# Design review: a minibinder against an NlpC/P60 domain-containing protein

The starting design is a 69-residue helical minibinder that sets its second and third helices, and the loop between them, against an NlpC/P60 domain-containing protein.

Target sequence: MPWHIVNPNTENWGYCKPEGFKLPYVGREFSHGVVDCYSLCRDWYRRELGLELRNYPRRDKWWEHGENLYLENFEKEGFRQIPIAELQRGDALLMQLVSPVPNHAAIYLGDQQVLHHVQGRLSSRDVYGGYYLKNTACALRHESR

Starting binder: QSRREKLRRLKRLARRLLRETSDPDDRMLLRIVLNMAEDASRKSIVYAFKKVMRKLGGSEEELREFLSQ

In silico complex, binder last:
Amino acid sequence: MPWHIVNPNTENWGYCKPEGFKLPYVGREFSHGVVDCYSLCRDWYRRELGLELRNYPRRDKWWEHGENLYLENFEKEGFRQIPIAELQRGDALLMQLVSPVPNHAAIYLGDQQVLHHVQGRLSSRDVYGGYYLKNTACALRHESR
Amino acid sequence: QSRREKLRRLKRLARRLLRETSDPDDRMLLRIVLNMAEDASRKSIVYAFKKVMRKLGGSEEELREFLSQ
Repeated sequence: MPWHIVNPNTENWGYCKPEGFKLPYVGREFSHGVVDCYSLCRDWYRRELGLELRNYPRRDKWWEHGENLYLENFEKEGFRQIPIAELQRGDALLMQLVSPVPNHAAIYLGDQQVLHHVQGRLSSRDVYGGYYLKNTACALRHESR
Repeated sequence: QSRREKLRRLKRLARRLLRETSDPDDRMLLRIVLNMAEDASRKSIVYAFKKVMRKLGGSEEELREFLSQ
């Protein structure tokens, strides 16, 4: 598909996204509610498994305002809790990063690696252990698996 | 009583500790605290303070004082 010049908000935007372009999983800049830990997980499940998770509206740092997005909605999206000892590639991990409720989600990639997007960092693959393991609230598997 | 004042005290503590802390996990914890929203709930502030005190060796007296104010 050819490249197109796209002007989403002004007539002066001088370049466009290639048709069919997908954001890489790694190297994303964080933007609350748009490019964040959940949007990365949504992209992964859509691309790798064909699963469309709802795009929940979410304010910046919603967990600091009494909202409990992950725990309130994971069952509705078709996920169930699993023991961490049974983790497989494609399972989700919910973590509490200095939060009274889970505020971070990662995809387990197998081989003790996670794909995730921590606020204030580029999205990355990291070793699943240490800090992230200590702060894991639950592991989740989609019912289609 | 003042939620904003408690948040300011928590962030002041976190800034001080960040200057003294080299452990990457501790530094990550402190940076997350420094990035808490100005309108963060009291529950989130109390949780963050407990996390900082447990991880970085605060006393029960310091925790009790923070919570009572």

Helix 2 lies against target Val98, Tyr131 and Tyr132, the loop runs past target Glu64, and helix 3 covers the target loop from Val98 to Pro100. All structures and binding changes here are computed, and none is confirmed by measurement. Each candidate edits the reference, meaning the best binder so far.

## 1. Leu29Phe

Leu29, in helix 2, grazes target Val98 and Tyr131. The candidate is predicted to underperform the reference and is set aside. No reliable pose emerges, perhaps because a rigid ring fits this space poorly.

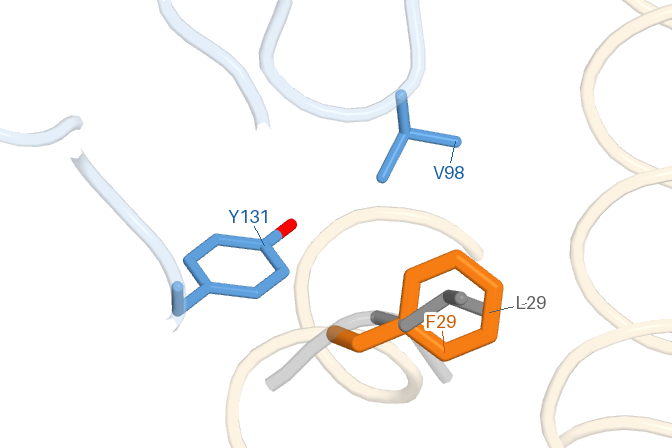
Leu29Phe beside target Val98 and Tyr131, with the old side chain gray, the new one orange and target residues blue. Dashes in these pictures mark polar contacts in a single prediction; some don't hold up in repeat predictions, and the text doesn't count them.

## 2. Leu29Met

The same lightly engaged leucine becomes methionine. The binder shows a predicted gain in affinity and becomes the reference. Met29 rests on target Val98, and binder Asp39 gains a backbone hydrogen bond to target His65. A flexible chain probably settles where a ring cannot.

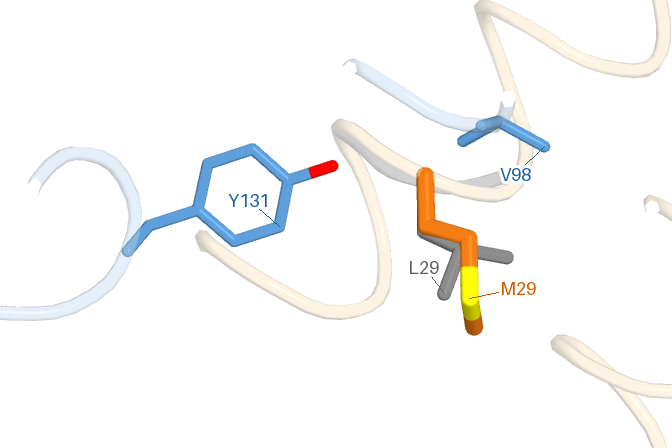
Leu29Met with target Val98 and Tyr131.

## 3. Met36Ile

Met36, in the loop, leans on target Glu64. With isoleucine, the binder is expected to grip about as tightly, so the reference stays. Ile36 keeps that contact, which apparently does not require methionine.

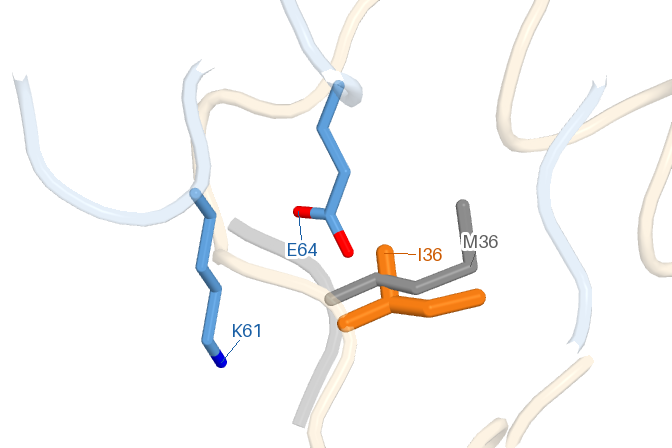
Met36Ile with target Lys61 and Glu64.

## 4. Ala37Ser

Loop residue Ala37 hydrogen-bonds to target Glu64 through its backbone. The candidate matches the reference in prediction and is not kept. Serine adds a side-chain bond to Glu64, but binder Asp39 loses its salt bridge to target Arg59, possibly offsetting the gain.

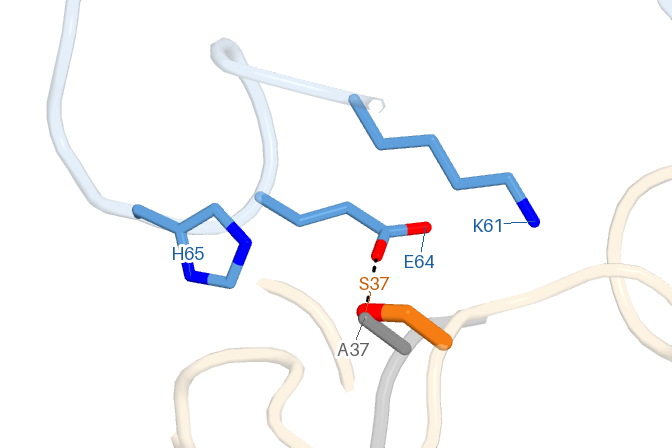
Ala37Ser with target Lys61, Glu64 and His65.

## 5. Asn35Tyr

Asn35, ending helix 2, makes a backbone hydrogen bond to target Lys61. Predicted affinity falls sharply, and the edit is dropped. The binder cannot be placed with confidence. Tyrosine has the same backbone groups, so its bulk is the likelier problem.

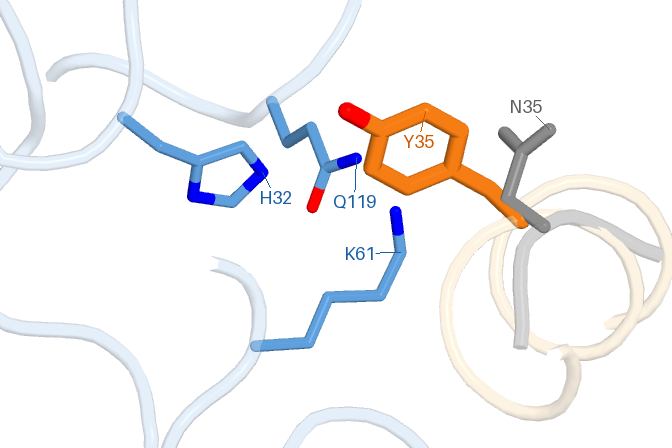
Asn35Tyr laid onto the earlier pose, with target His32, Lys61 and Gln119.

## 6. Met28Ile + Lys51Gly

Met28, in helix 2, lies against target Tyr131 and Tyr132, while Lys51, in helix 3, hydrogen-bonds to target Asn135. The modelled grip is about the same, and neither edit is kept. Ile28 retains both tyrosines, while Gly51 makes no lasting contact. The Asn135 bond seems dispensable, though the edits could be compensating for each other.

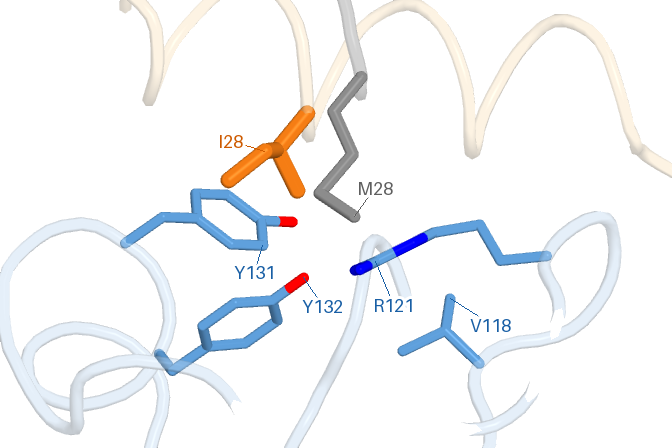
Met28Ile with target Val118, Arg121, Tyr131 and Tyr132.

## 7. Asp39Leu

Asp39, in the loop, forms a salt bridge with target Arg59, and both touches and backbone-bonds to target His65. The candidate is predicted to fall far short of the reference and is discarded. Its pose is uncertain. Earlier candidates lose the salt bridge without apparent cost, so the trouble may be a greasy side chain in charged surroundings.

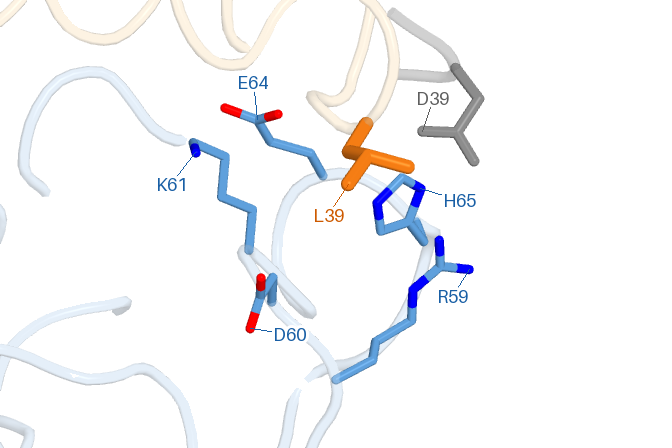
Asp39Leu laid onto the earlier pose, with target Arg59, Asp60, Lys61, Glu64 and His65.

## 8. Ile32Val + Tyr47Gln

Ile32, in helix 2, touches target Val98. Tyr47, in helix 3, covers target Val98, Ser99 and Pro100 and hydrogen-bonds to the Ser99 backbone. The pair brings a large predicted loss of affinity and is dropped. No dependable pose remains. Both edits remove nonpolar surface around Val98, so either could be responsible.

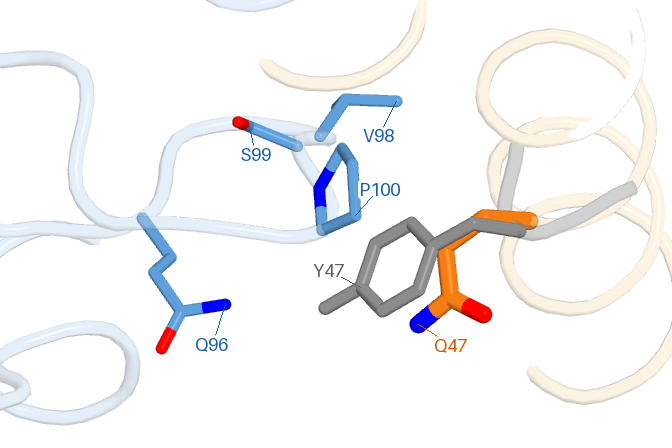
Tyr47Gln with target Gln96, Val98, Ser99 and Pro100.

## 9. Ala40Phe

Ala40, in the loop, sits against target Glu64. The binder is expected to hold about as tightly, leaving the reference unchanged. The pose shifts, bringing Phe40 onto target Val98 while binder Met29 leaves it. This looks like an even trade of contacts.

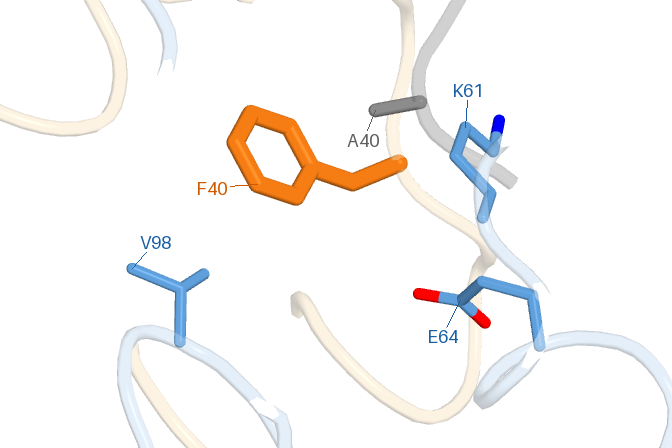
Ala40Phe, the old binder laid onto the new pose, with target Lys61, Glu64 and Val98.

## 10. Ile32Lys + Ser41Asp

Ile32 contacts target Val98, and loop residue Ser41 hydrogen-bonds to the backbone of target Glu64. The pair ranks far below the reference in prediction and is not kept. No convincing pose appears. Lysine brings charge to a nonpolar patch and aspartate approaches another acid, so either may hurt.

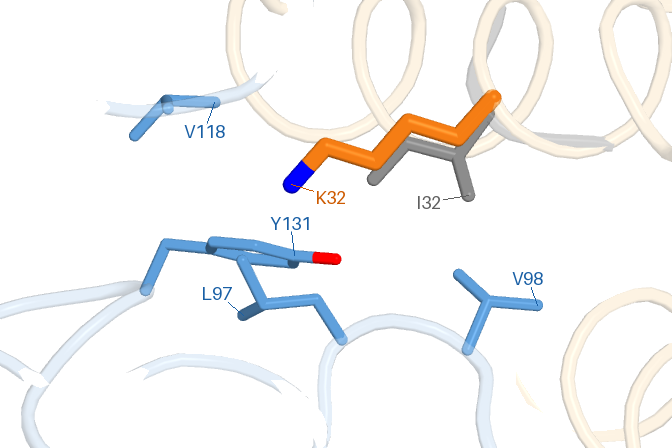
Ile32Lys laid onto the earlier pose, with target Leu97, Val98, Val118 and Tyr131.

## 11. Ala37Val + Asp39Ile

Ala37 backbone-bonds to target Glu64, while Asp39 engages target Arg59 and His65. Computed affinity drops steeply, and the reference stands. Placement is again unreliable. A hydrophobic residue at 39 may be cause enough, as with leucine, but Val37 is not tested alone.

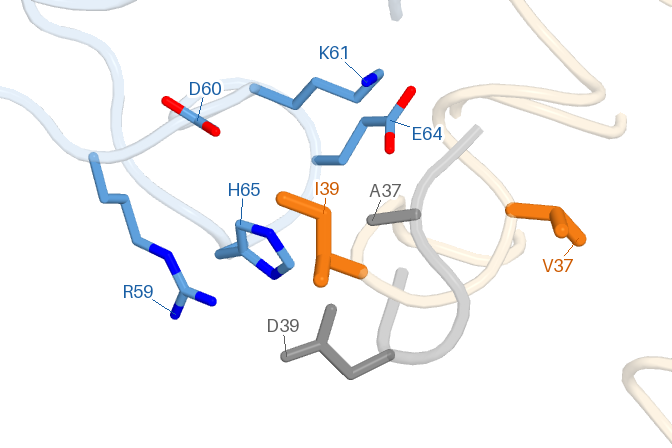
Ala37Val + Asp39Ile laid onto the earlier pose, with target Arg59, Asp60, Lys61, Glu64 and His65.

## 12. Ser44Asn

Ser44, in helix 3, touches target Glu64. With asparagine, the binder is predicted to grip more tightly and becomes the reference. Asn44 keeps Glu64, reaches target Pro100 and hydrogen-bonds to the backbone of target Trp63. The longer polar side chain probably helps by bridging these stretches of the target.

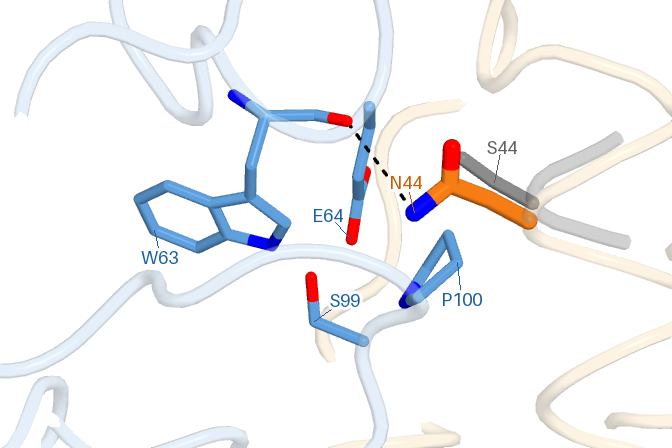
Ser44Asn with target Trp63, Glu64, Ser99 and Pro100.

## 13. Ala40Lys

Ala40 still rests on target Glu64. The candidate is predicted to underperform the reference badly and is set aside. Lys40 finds no stable partner despite the nearby acid, and the pose shifts, pulling binder Met29 off target Val98. Unlike phenylalanine, lysine seems to displace the binder without compensating contact of its own.

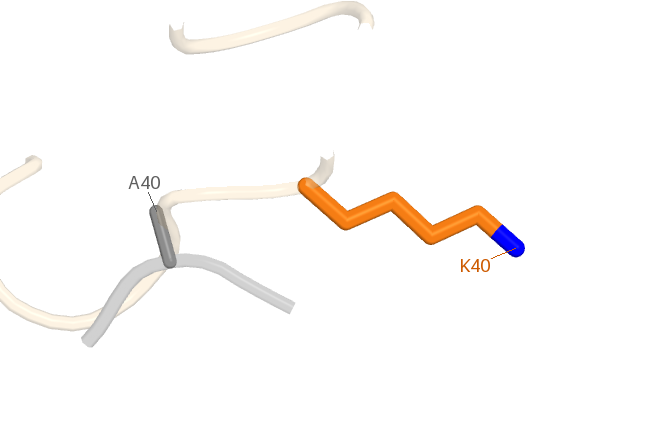
Ala40Lys, with the old binder laid onto the new pose and no target residue close enough to draw.

## 14. Asn44Val

Asn44 bonds to the target's Trp63 backbone and touches its Glu64 and Pro100. Valine gives a predicted loss of affinity, so asparagine stays. Val44 keeps both packing contacts but cannot make the hydrogen bond, suggesting that the bond matters.

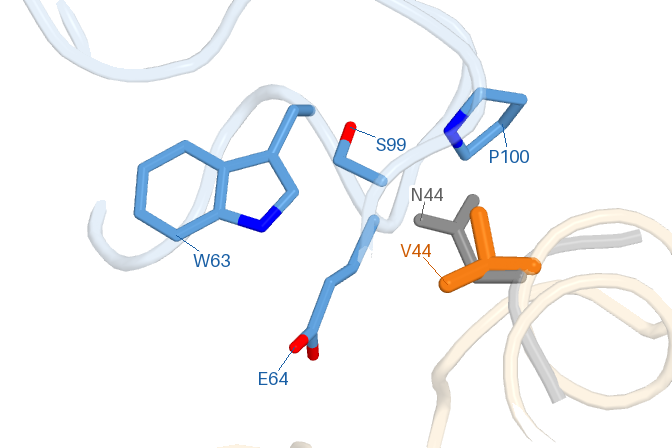
Asn44Val with target Trp63, Glu64, Ser99 and Pro100.

## 15. Met36Leu + Lys43Glu

Met36 leans on target Glu64, and Lys43, in helix 3, on target Pro100. The expected grip is much looser, and both edits are dropped. Leu36 only brushes target Lys61 and Glu64, while Glu43 keeps Pro100. Poorer loop packing or the charge reversal could be responsible.

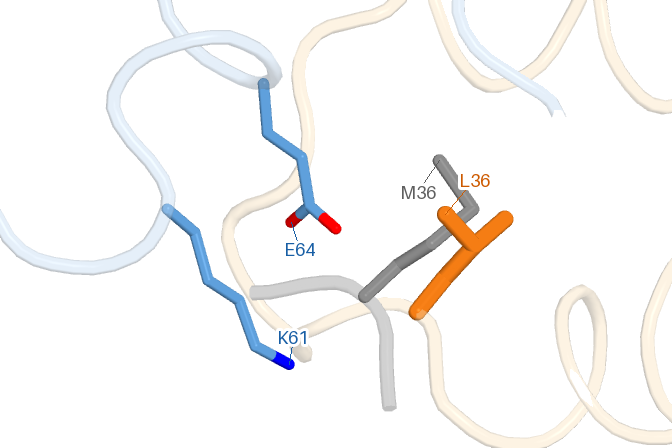
Met36Leu with target Lys61 and Glu64.

## 16. Tyr47Arg

Tyr47 spans target Val98 to Pro100 and bonds to the Ser99 backbone. The candidate trails the reference by a wide predicted margin and is discarded. No trustworthy pose results. Arginine can donate hydrogen bonds, so the ring's broad nonpolar face is probably what is missed.

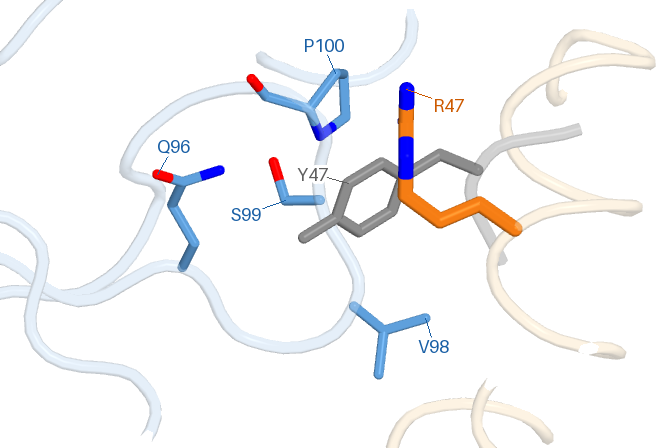
Tyr47Arg with target Gln96, Val98, Ser99 and Pro100.

## 17. Met36Phe

Met36 again starts against target Glu64. The binder shows a large predicted loss of affinity, so methionine stays. Phe36 contacts target Leu97 and Gln119 instead, and binder Met28 loses target Val118. Staying against Glu64, as isoleucine does, may be what counts here.

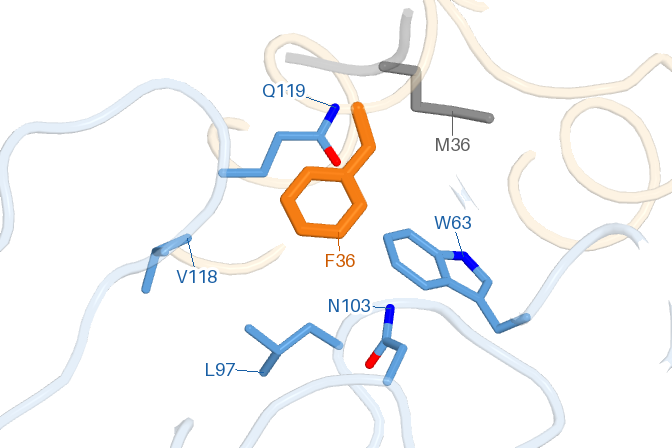
Met36Phe, the old binder laid onto the new pose, with target Trp63, Leu97, Asn103, Val118 and Gln119.

## 18. Met28Ile + Asn44Arg

Met28 touches target Val118, Tyr131 and Tyr132, while Asn44 engages target Trp63, Glu64 and Pro100. The binder is predicted to grip more tightly and becomes the reference. Ile28 keeps the tyrosines. Arg44 retains Pro100 and hydrogen-bonds to the backbones of target Leu97 and Val98, while binder Met36 leaves Glu64. Arginine's reach plausibly helps, but neither edit is isolated.

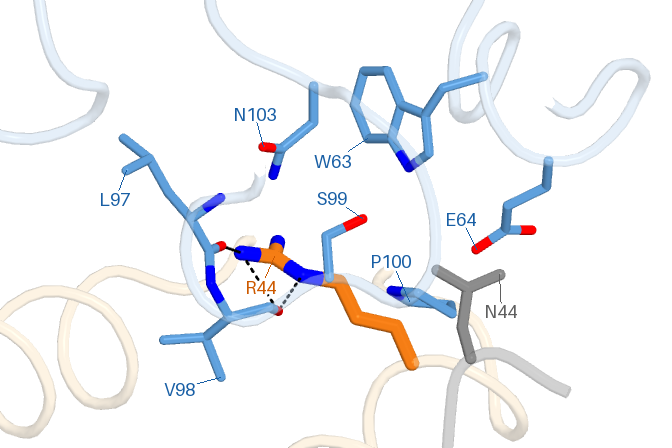
Asn44Arg with target Trp63, Glu64, Leu97, Val98, Ser99, Pro100 and Asn103.

## What the target wants

The best design carries Met28Ile + Leu29Met + Ser44Arg. It is predicted to bind far better than the start, with a confidently modelled interface.

Final binder: QSRREKLRRLKRLARRLLRETSDPDDRIMLRIVLNMAEDASRKRIVYAFKKVMRKLGGSEEELREFLSQ

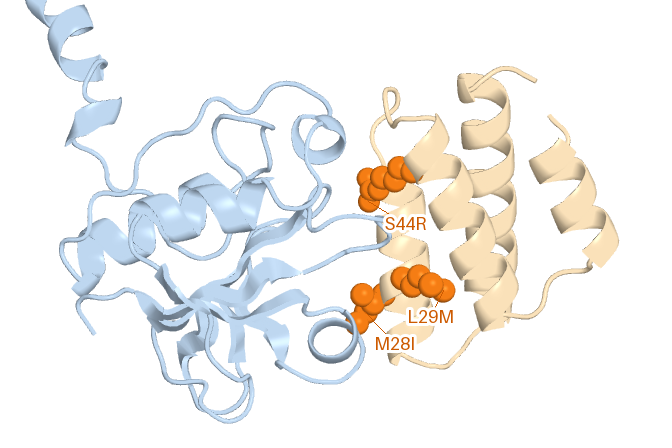
The final complex, with the target pale blue, the binder pale orange and side chains that differ from the start as orange spheres.

The predictions favor nonpolar cover for target Leu97, Val98, Tyr131 and Tyr132, supplied by binder Ile28, Met29, Ile32 and Val33, with Asp25 pairing with target Lys134 at the edge. Position 29 does best with flexible methionine. In helix 3, they favor keeping Tyr47 over target Val98 to Pro100, and giving position 44 a hydrogen-bond donor long enough to reach the target backbone: asparagine, or arginine alongside Ile28.

Around the binder's loop, they favor keeping Asp39 and Ser41, which finish against target Lys61 and Glu64 respectively. They argue against aromatic rings at 29, 35 and 36, branched hydrophobic residues at 39 and 44, lysine at 40 and arginine at 47. Shrinking or charging Ile32 and reversing the charge of Lys43 are also suspect, though tested only in combination with other edits.